# Fitting a nanobody to the helical face of an anti-sigma factor antagonist

The surface this nanobody covers is mostly helix, a mix of hydrophobic, small polar and charged side chains with short stretches of loop alongside. It belongs to an anti-sigma factor antagonist from Spirochaetia.

The target sequence is: MQIEVRNLERASILNLKGRLDLEHVARLSESVMEALNRSQKYIVLNMIDVTDISSTGIGRILQLSRECESRGAALALSDPSAVVEYVLDLARLKDIFQIYASDQEALEKLQR

The starting nanobody is: EVQLVESGGGLVQAGGSLRLSCVASGITIDDAVTAWYRQPPGNERDWVATILLDRAAYADSVKGRFTVSRDNAKNTLYLQMNSLEPEDTATYYCWDNDERIWGQGTLVTVSS

Predicted complex (target, then binder):
């Protein structure tokens, strides 16, 4: 899994590419914590290029969302790939995450 | 071989209780996203409950009556069903996200 980071004034957009599974969750955690250490208030995980997502990947996102909240920040998902959308729909987990169609929509909603 | 095997179904009177089990083999489910679905006779498969880490979600029709839980030592997912109604009659399936597999199902019949 590759992560490209775009740092804005109060937000970081993390473009995830590849598989989000047990072998790659540490990379995601490191990237989110780096954004929090930069005092970012909004963290957006762009998932357009996510090719698969495991239970460990989903659980890590939930844990990171809770960590963001504990630090006064917010985490959202954007642009979910077909596989991410399928898994979240089937598991009925869409309501526990803030999910938006694009990075811009996510930033607009989170900044409110 | 990776398998999910449901058991514990049977005939029960309305108002009664039943506990279903789903034993996993070939995979470990302790941090897995796992779910229960049911298929009433002649109908589509409907979502019942999902468990992720320490969090569970339920369909509105079963909230307060059904409880999903997990025993990691036995690699087993449970569905405790209380206050059963004839409308709960269905084949109950468990599902695992990581392998994208279903069990074979266990039939629950609730008589009035």

Every structure and binding outcome here is a computational estimate, and none has been measured. Each step mutates the best design so far and is compared with it. Residues are numbered sequentially along each chain, without an antibody numbering scheme, and mutations are always in the binder.

## The helical face and its charged edges

What happens with Trp95→Val in CDR3? It underperforms in silico. The tryptophan rests against the target's Leu90 and Ala91, whereas the valine variant has no reliable docked position. A much smaller side chain may leave that hydrophobic patch poorly covered.

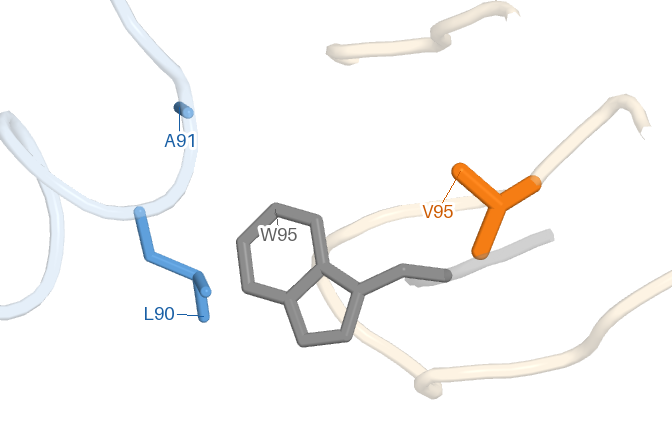
Trp95→Val beside target Leu90 and Ala91, with the old side chain gray, the new one orange and target residues blue. Dashes in these pictures mark polar contacts in a single prediction; some don't hold up in repeat predictions, and the text doesn't count them.

How does Ala57→Lys in CDR2 fare? It is predicted to be strongly beneficial, and becomes the best design so far. Alanine has no consistent contact with the target. Lysine forms a salt bridge with target Asp95 and a hydrogen bond to the backbone of target Arg92, so its reach and positive charge probably explain the gain.

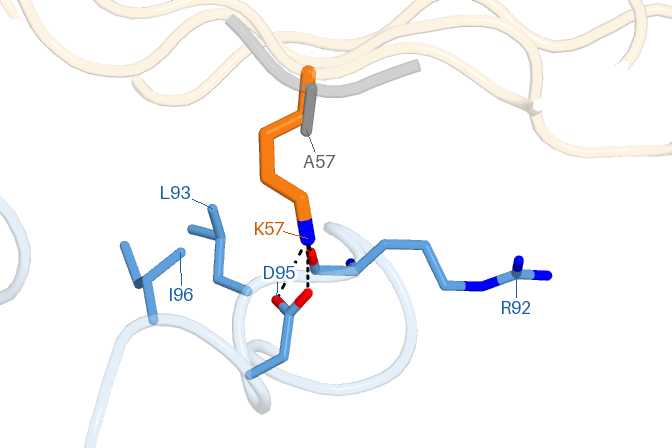
Ala57→Lys with target Arg92, Leu93, Asp95 and Ile96.

What about Arg100→Gln in CDR3? This underperforms by a wide margin in silico. Arginine pairs with target Asp52 and hydrogen-bonds to the backbone of target Ile53, while glutamine only grazes target Tyr86, Val87 and Leu90. Binder Leu52 loses packing too. In this design, the arginine appears to secure one edge of the interface.

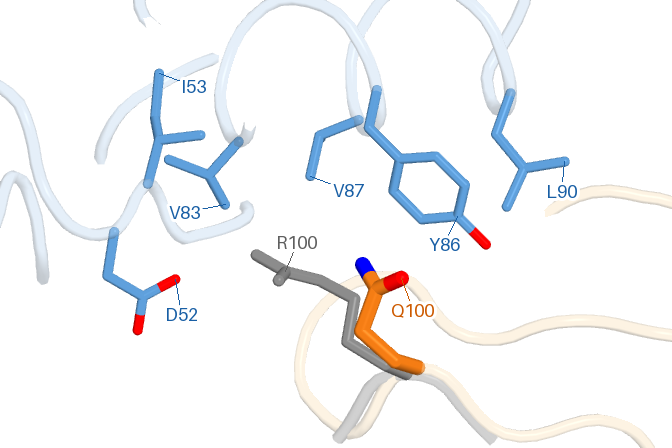
Arg100→Gln with target Asp52, Ile53, Tyr86, Val87 and Leu90.

## Around the target's Ser55

What does Val33→Tyr do in CDR1? The prediction is strongly deleterious. Valine nestles against target Ser55, Ile58 and Leu93, and its backbone hydrogen-bonds to that serine. With tyrosine, the model cannot place the binder confidently, perhaps because the ring is too large for the space.

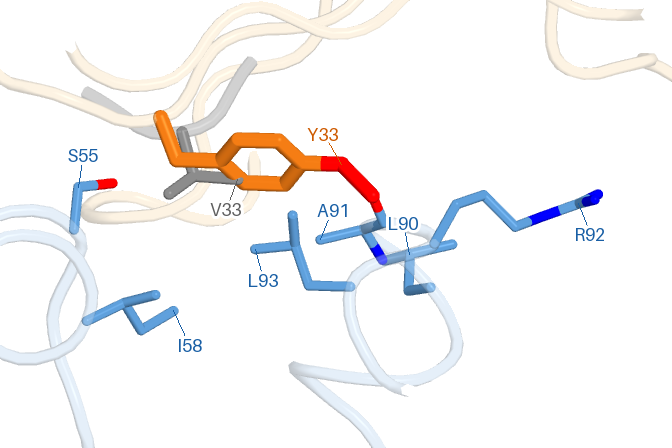
Val33→Tyr with target Ser55, Ile58, Ala91 and Leu93.

How does Val33→Ala fare together with Arg55→Gly and Asp98→Glu? The trio heavily underperforms in silico, and no dependable complex emerges. It trims the valine, removes a CDR2 arginine lying near the like-charged target Arg66, and lengthens the CDR3 aspartate that hydrogen-bonds to target Ser55. The blame cannot be divided among them.

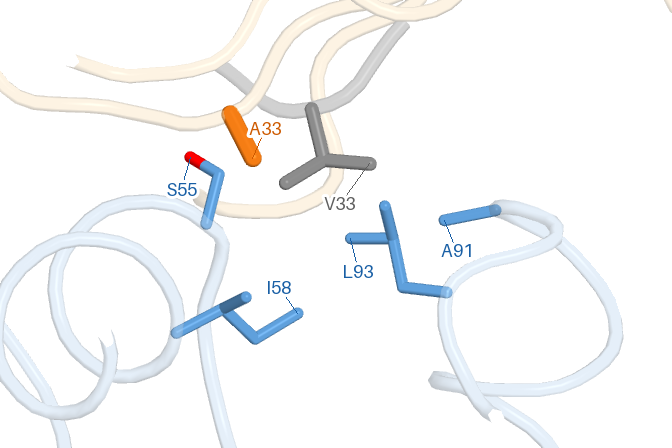
Val33→Ala with target Ser55, Ile58, Ala91 and Leu93.

And Val33→Ala paired with Arg100→His? This is predicted to be highly deleterious, with the binder's placement again uncertain. Alanine offers less hydrophobic surface than valine, and histidine is shorter than arginine and mostly uncharged, making it a poorer partner for target Asp52. Either could be responsible.

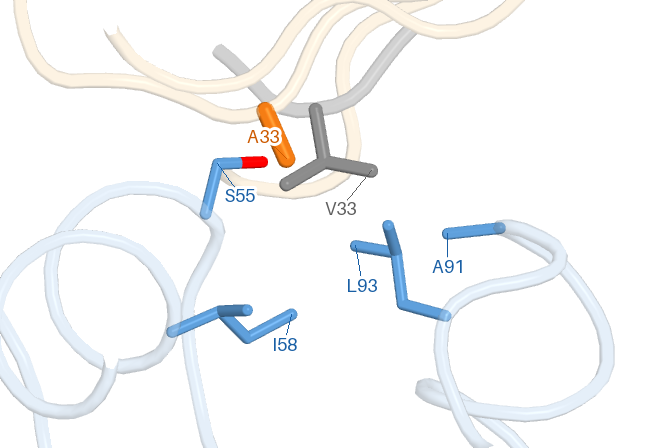
Val33→Ala, from the pair with Arg100→His, near target Ser55, Ile58, Ala91 and Leu93.

What comes of Ala32→Ser with Arg100→Met? The pair falls far behind in silico and yields no trustworthy docking. Ala32, in CDR1, only brushes target Ser55, while methionine cannot reproduce arginine's bonds to target Asp52 and Ile53. That makes position 100 the likelier cause, though the two are not separated.

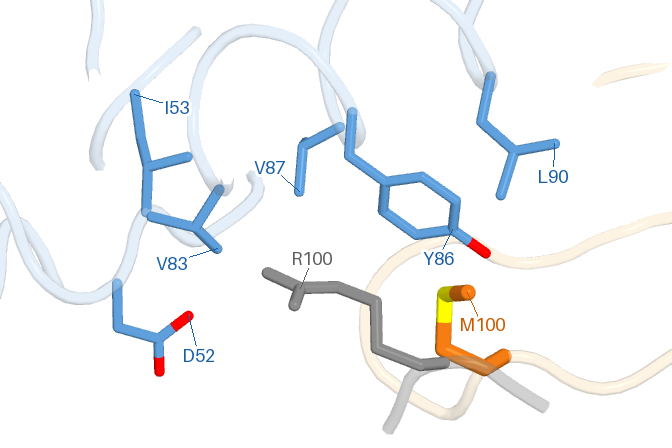
Arg100→Met with target Asp52, Ile53, Tyr86, Val87 and Leu90.

## From the target's Val87 to Ile96

How do Asp31→Gly, Ala56→Lys and Asn97→Leu work together? They outperform the best design so far in silico, and all are carried forward. In CDR3, position 97 trades a hydrogen bond to the backbone of target Ile53 for hydrophobic contact with target Val87, Leu90 and Ala91. Binder Arg100 now leans on target Leu90, while binder Tyr37, Thr50 and Trp95 give up some packing.

Position 31 stays at the fringe, and position 56 has no lasting contact before or after. The leucine is therefore a plausible source of the gain, but it is not tested alone.

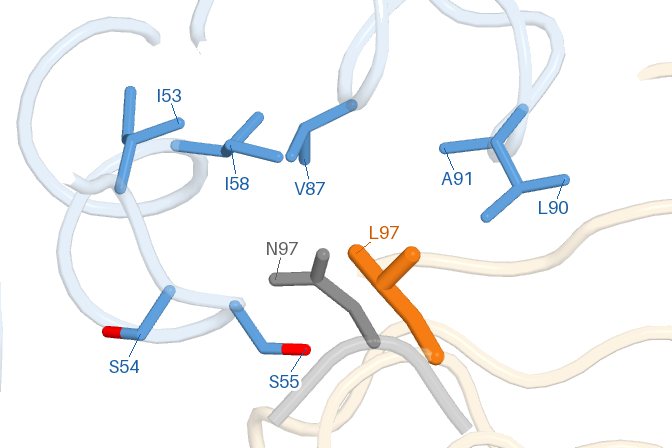
Asn97→Leu with target Ile53, Val87, Leu90 and Ala91.

What is the effect of Thr50→Leu in CDR2? It is predicted to be severely deleterious. Threonine hydrogen-bonds to the backbone of target Ala91 and touches target Leu93. Leucine contacts both but has no hydroxyl to make the bond, and binder Val33 loses its hold on target Leu93. A small polar group seems more valuable here than extra hydrophobic bulk.

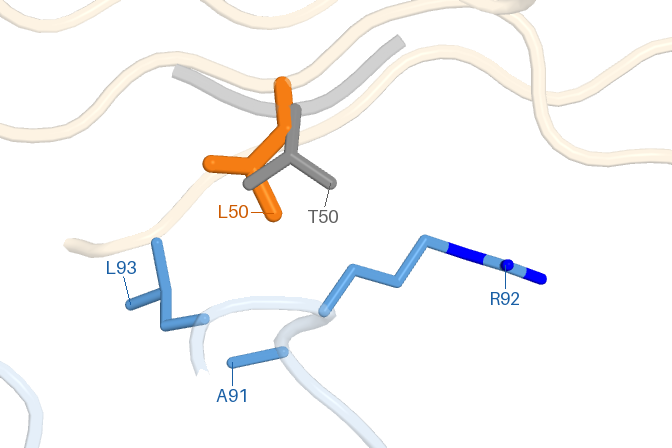
Thr50→Leu with target Ala91, Arg92 and Leu93.

What if Arg55→Val is combined with Arg100→Gln? The pair is predicted to be beneficial and becomes the best design so far. Arg55 lies against target Leu62 and Ile96, whereas valine only skims that area. Binder Val33 gains contact with target Ala91, and binder Lys57 loses its backbone hydrogen bond. Removing a positive charge near target Arg66 may help, although neither mutation is isolated here.

Arg100→Gln was costly earlier, but the context has changed. Going into this step, Arg100 only rests on target Leu90, with no salt bridge to target Asp52, so there is probably less to lose. Glutamine makes just glancing contact with target Tyr86 and Leu90.

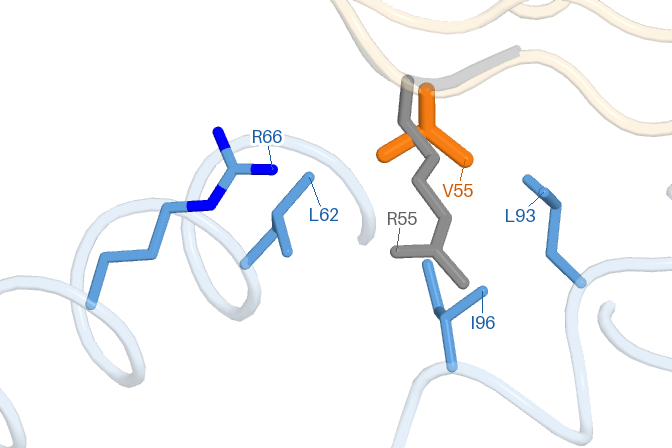
Arg55→Val with target Leu62, Arg66, Leu93 and Ile96.

## Where CDR2 and CDR3 meet the helices

Does Leu53→Tyr in CDR2 change anything? It is predicted to be neutral, and leucine stays. Leucine covers target Gly59 and Gln63. Tyrosine keeps only the glycine contact, which neighboring binder Leu52 loses. The site seems to tolerate a ring without rewarding it.

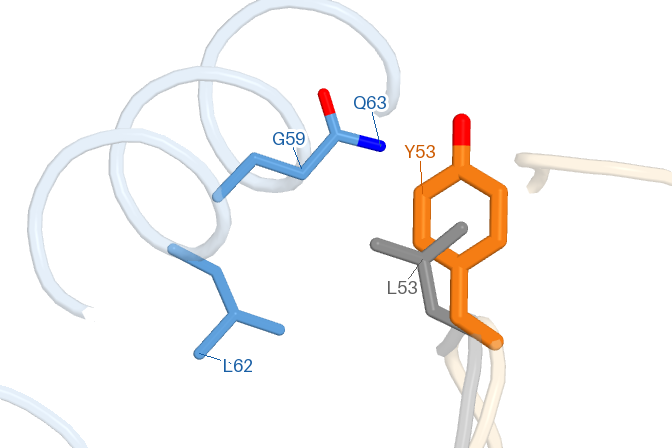
Leu53→Tyr with target Gly59, Leu62 and Gln63.

What follows from Leu53→Asn, Val55→Ser and Gln100→Leu? Together they underperform badly in silico. The new serine hydrogen-bonds to target Arg66, but the asparagine loses leucine's contacts with target Gly59 and Gln63, and Leu100 finds no stable partner. Binder Val33, Leu52 and Leu97 each shed some hydrophobic packing. That loss may outweigh the contacts gained, including a hydrogen bond from binder Tyr37 to the backbone of target Leu90.

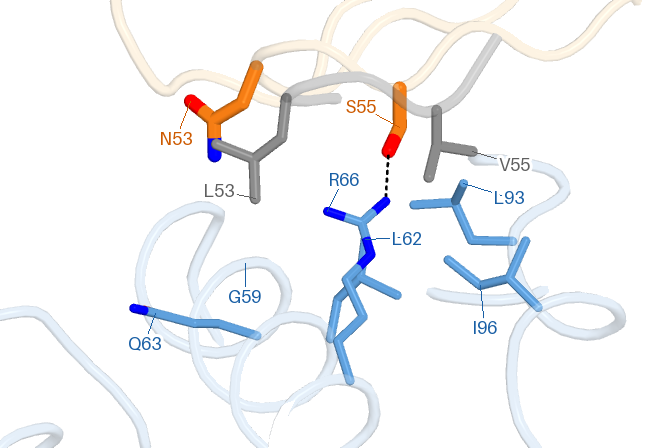
Val55→Ser and Leu53→Asn with target Gly59, Leu62, Gln63 and Arg66.

How does Trp95→Tyr compare? The predicted effect is deleterious. Tyrosine hardly reaches target Leu90, which tryptophan covers. Binder Val33 also loses target Ala91, and binder Leu97 loses target Val87. Taken with the valine result, this suggests that the larger ring system both fills space and supports its neighbors.

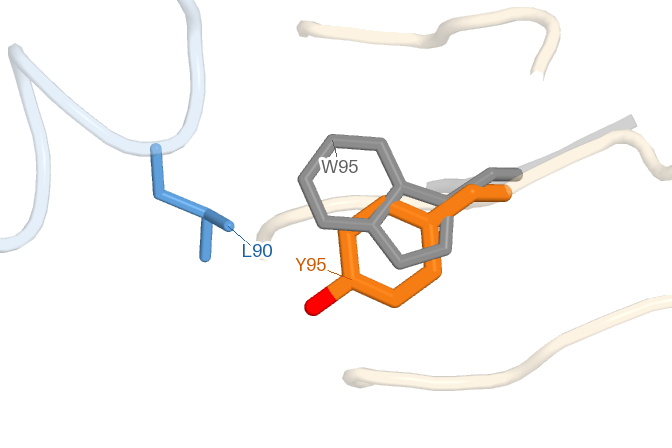
Trp95→Tyr beside target Leu90.

What do Ala32→Phe, Leu53→Ile and Asp54→Phe achieve together? They underperform in silico. Phe32 makes fuller contact with target Ser55 than alanine does, and isoleucine preserves the contacts with target Gly59 and Gln63. Phe54 lies against target Leu62 and Arg66, replacing the aspartate's salt bridge to that arginine. The lost charge pair is a reasonable suspect, since the design is worse despite added packing.

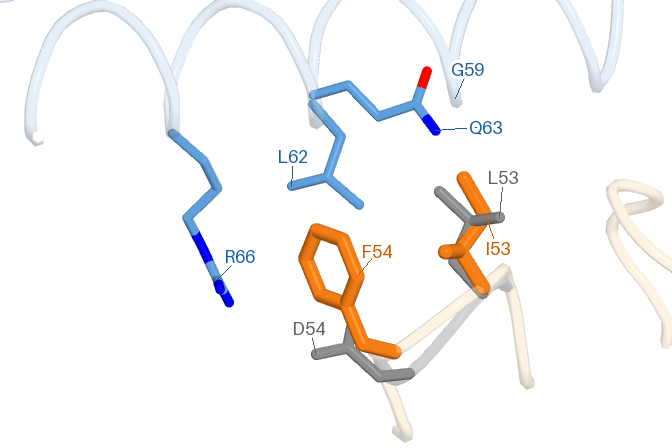
Leu53→Ile and Asp54→Phe with target Gly59, Leu62, Gln63 and Arg66.

What does Leu97→Ile bring? A large deleterious effect is predicted. Leucine reaches target Val87 and Leu90, but isoleucine settles against target Ala91 instead, and binder Val33 loses its contact there. Both side chains are hydrophobic and equal in size, so shape is the likely difference: isoleucine branches closer to the backbone.

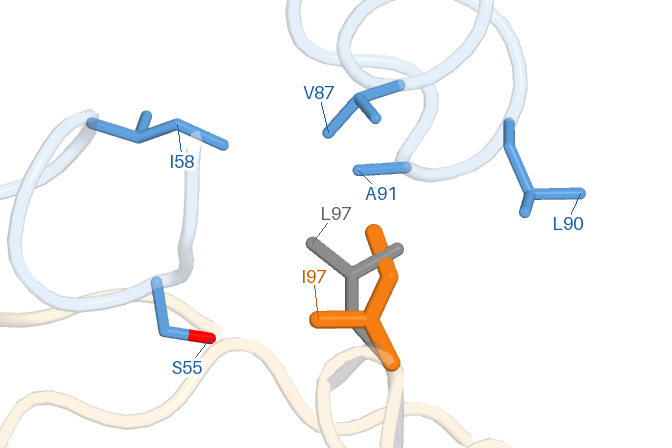
Leu97→Ile with target Val87, Leu90 and Ala91.

## The CDR1 rim and the base of CDR2

How does Ala32→Arg perform? It comes out about level in silico, and alanine is retained. Both residues make only faint contact with target Ser55, suggesting that the long charged side chain finds little to engage.

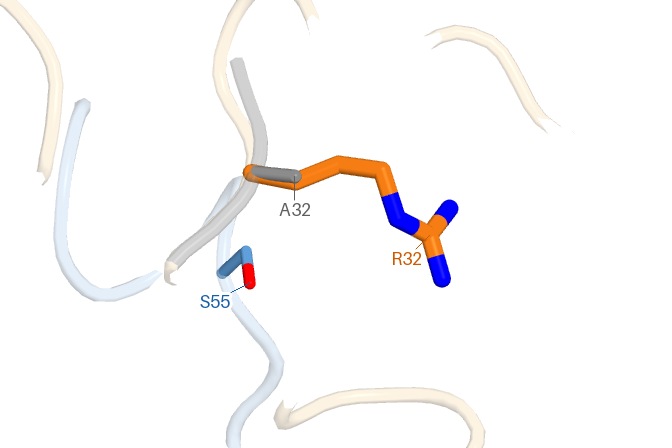
Ala32→Arg beside target Ser55.

What about Thr50→Ile with Leu52→Tyr? The combination is predicted to be strongly deleterious. Tyrosine keeps leucine's contacts with target Ile58, Gly59 and Leu93, and adds hydrogen bonds to the backbone of target Ser55 and Gly59. However, isoleucine loses threonine's bond to target Ala91, and binder Val33 and Leu53 lose packing. The missing hydroxyl echoes Thr50→Leu, though crowding by the tyrosine could also contribute.

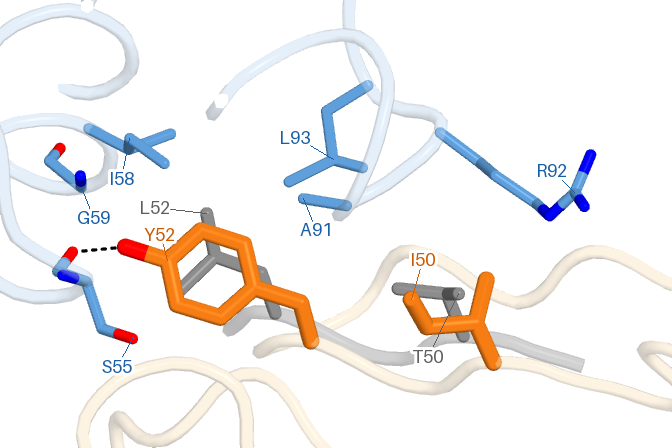
Leu52→Tyr and Thr50→Ile with target Ser55, Ile58, Gly59, Ala91 and Leu93.

## What this surface wants

The best design overall carries Asp31→Gly, Arg55→Val, Ala56→Lys, Ala57→Lys, Asn97→Leu and Arg100→Gln. It far outperforms the starting nanobody in silico, and its interface is modelled with confidence.

Its sequence is: EVQLVESGGGLVQAGGSLRLSCVASGITIDGAVTAWYRQPPGNERDWVATILLDVKKYADSVKGRFTVSRDNAKNTLYLQMNSLEPEDTATYYCWDLDEQIWGQGTLVTVSS

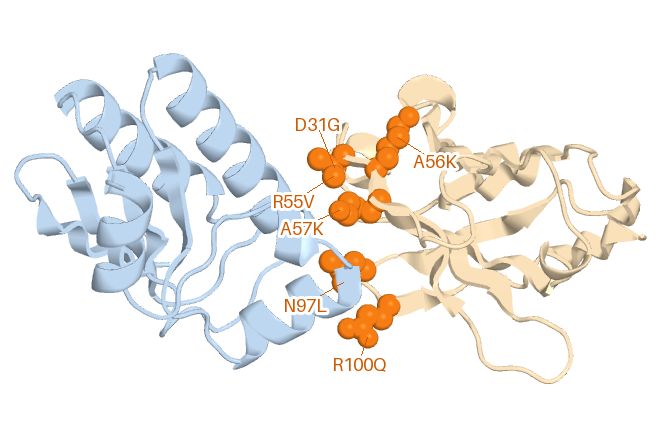
The final complex, with the target pale blue, the binder pale orange and side chains that differ from the start as orange spheres.

The predictions favor a closely fitted hydrophobic center. Binder Trp95 and Leu97 cover target Leu90, with the leucine also reaching target Val87. Binder Val33 fits against target Ser55, Ala91 and Leu93, while binder Leu52 and Leu53 lie along the helix around target Gly59.

Around that center, they favor well-placed polar partners: a lysine at binder position 57 for target Asp95, an aspartate at 54 for target Arg66, and a threonine at 50 for the backbone of target Ala91. Binder Asp98 hydrogen-bonds to target Ser55, and framework Trp47 rests on target Arg92, though neither is varied alone.

The predictions argue against a bulky ring at binder position 33, a smaller side chain at 95, isoleucine at 97 or a purely hydrophobic residue at 50. Positions 32 and 53 allow some freedom, and arginine at 100 appears to matter while it pairs with target Asp52. On this surface, extra contacts seem to be a poor trade when they cost an existing polar bond or disturb the central packing.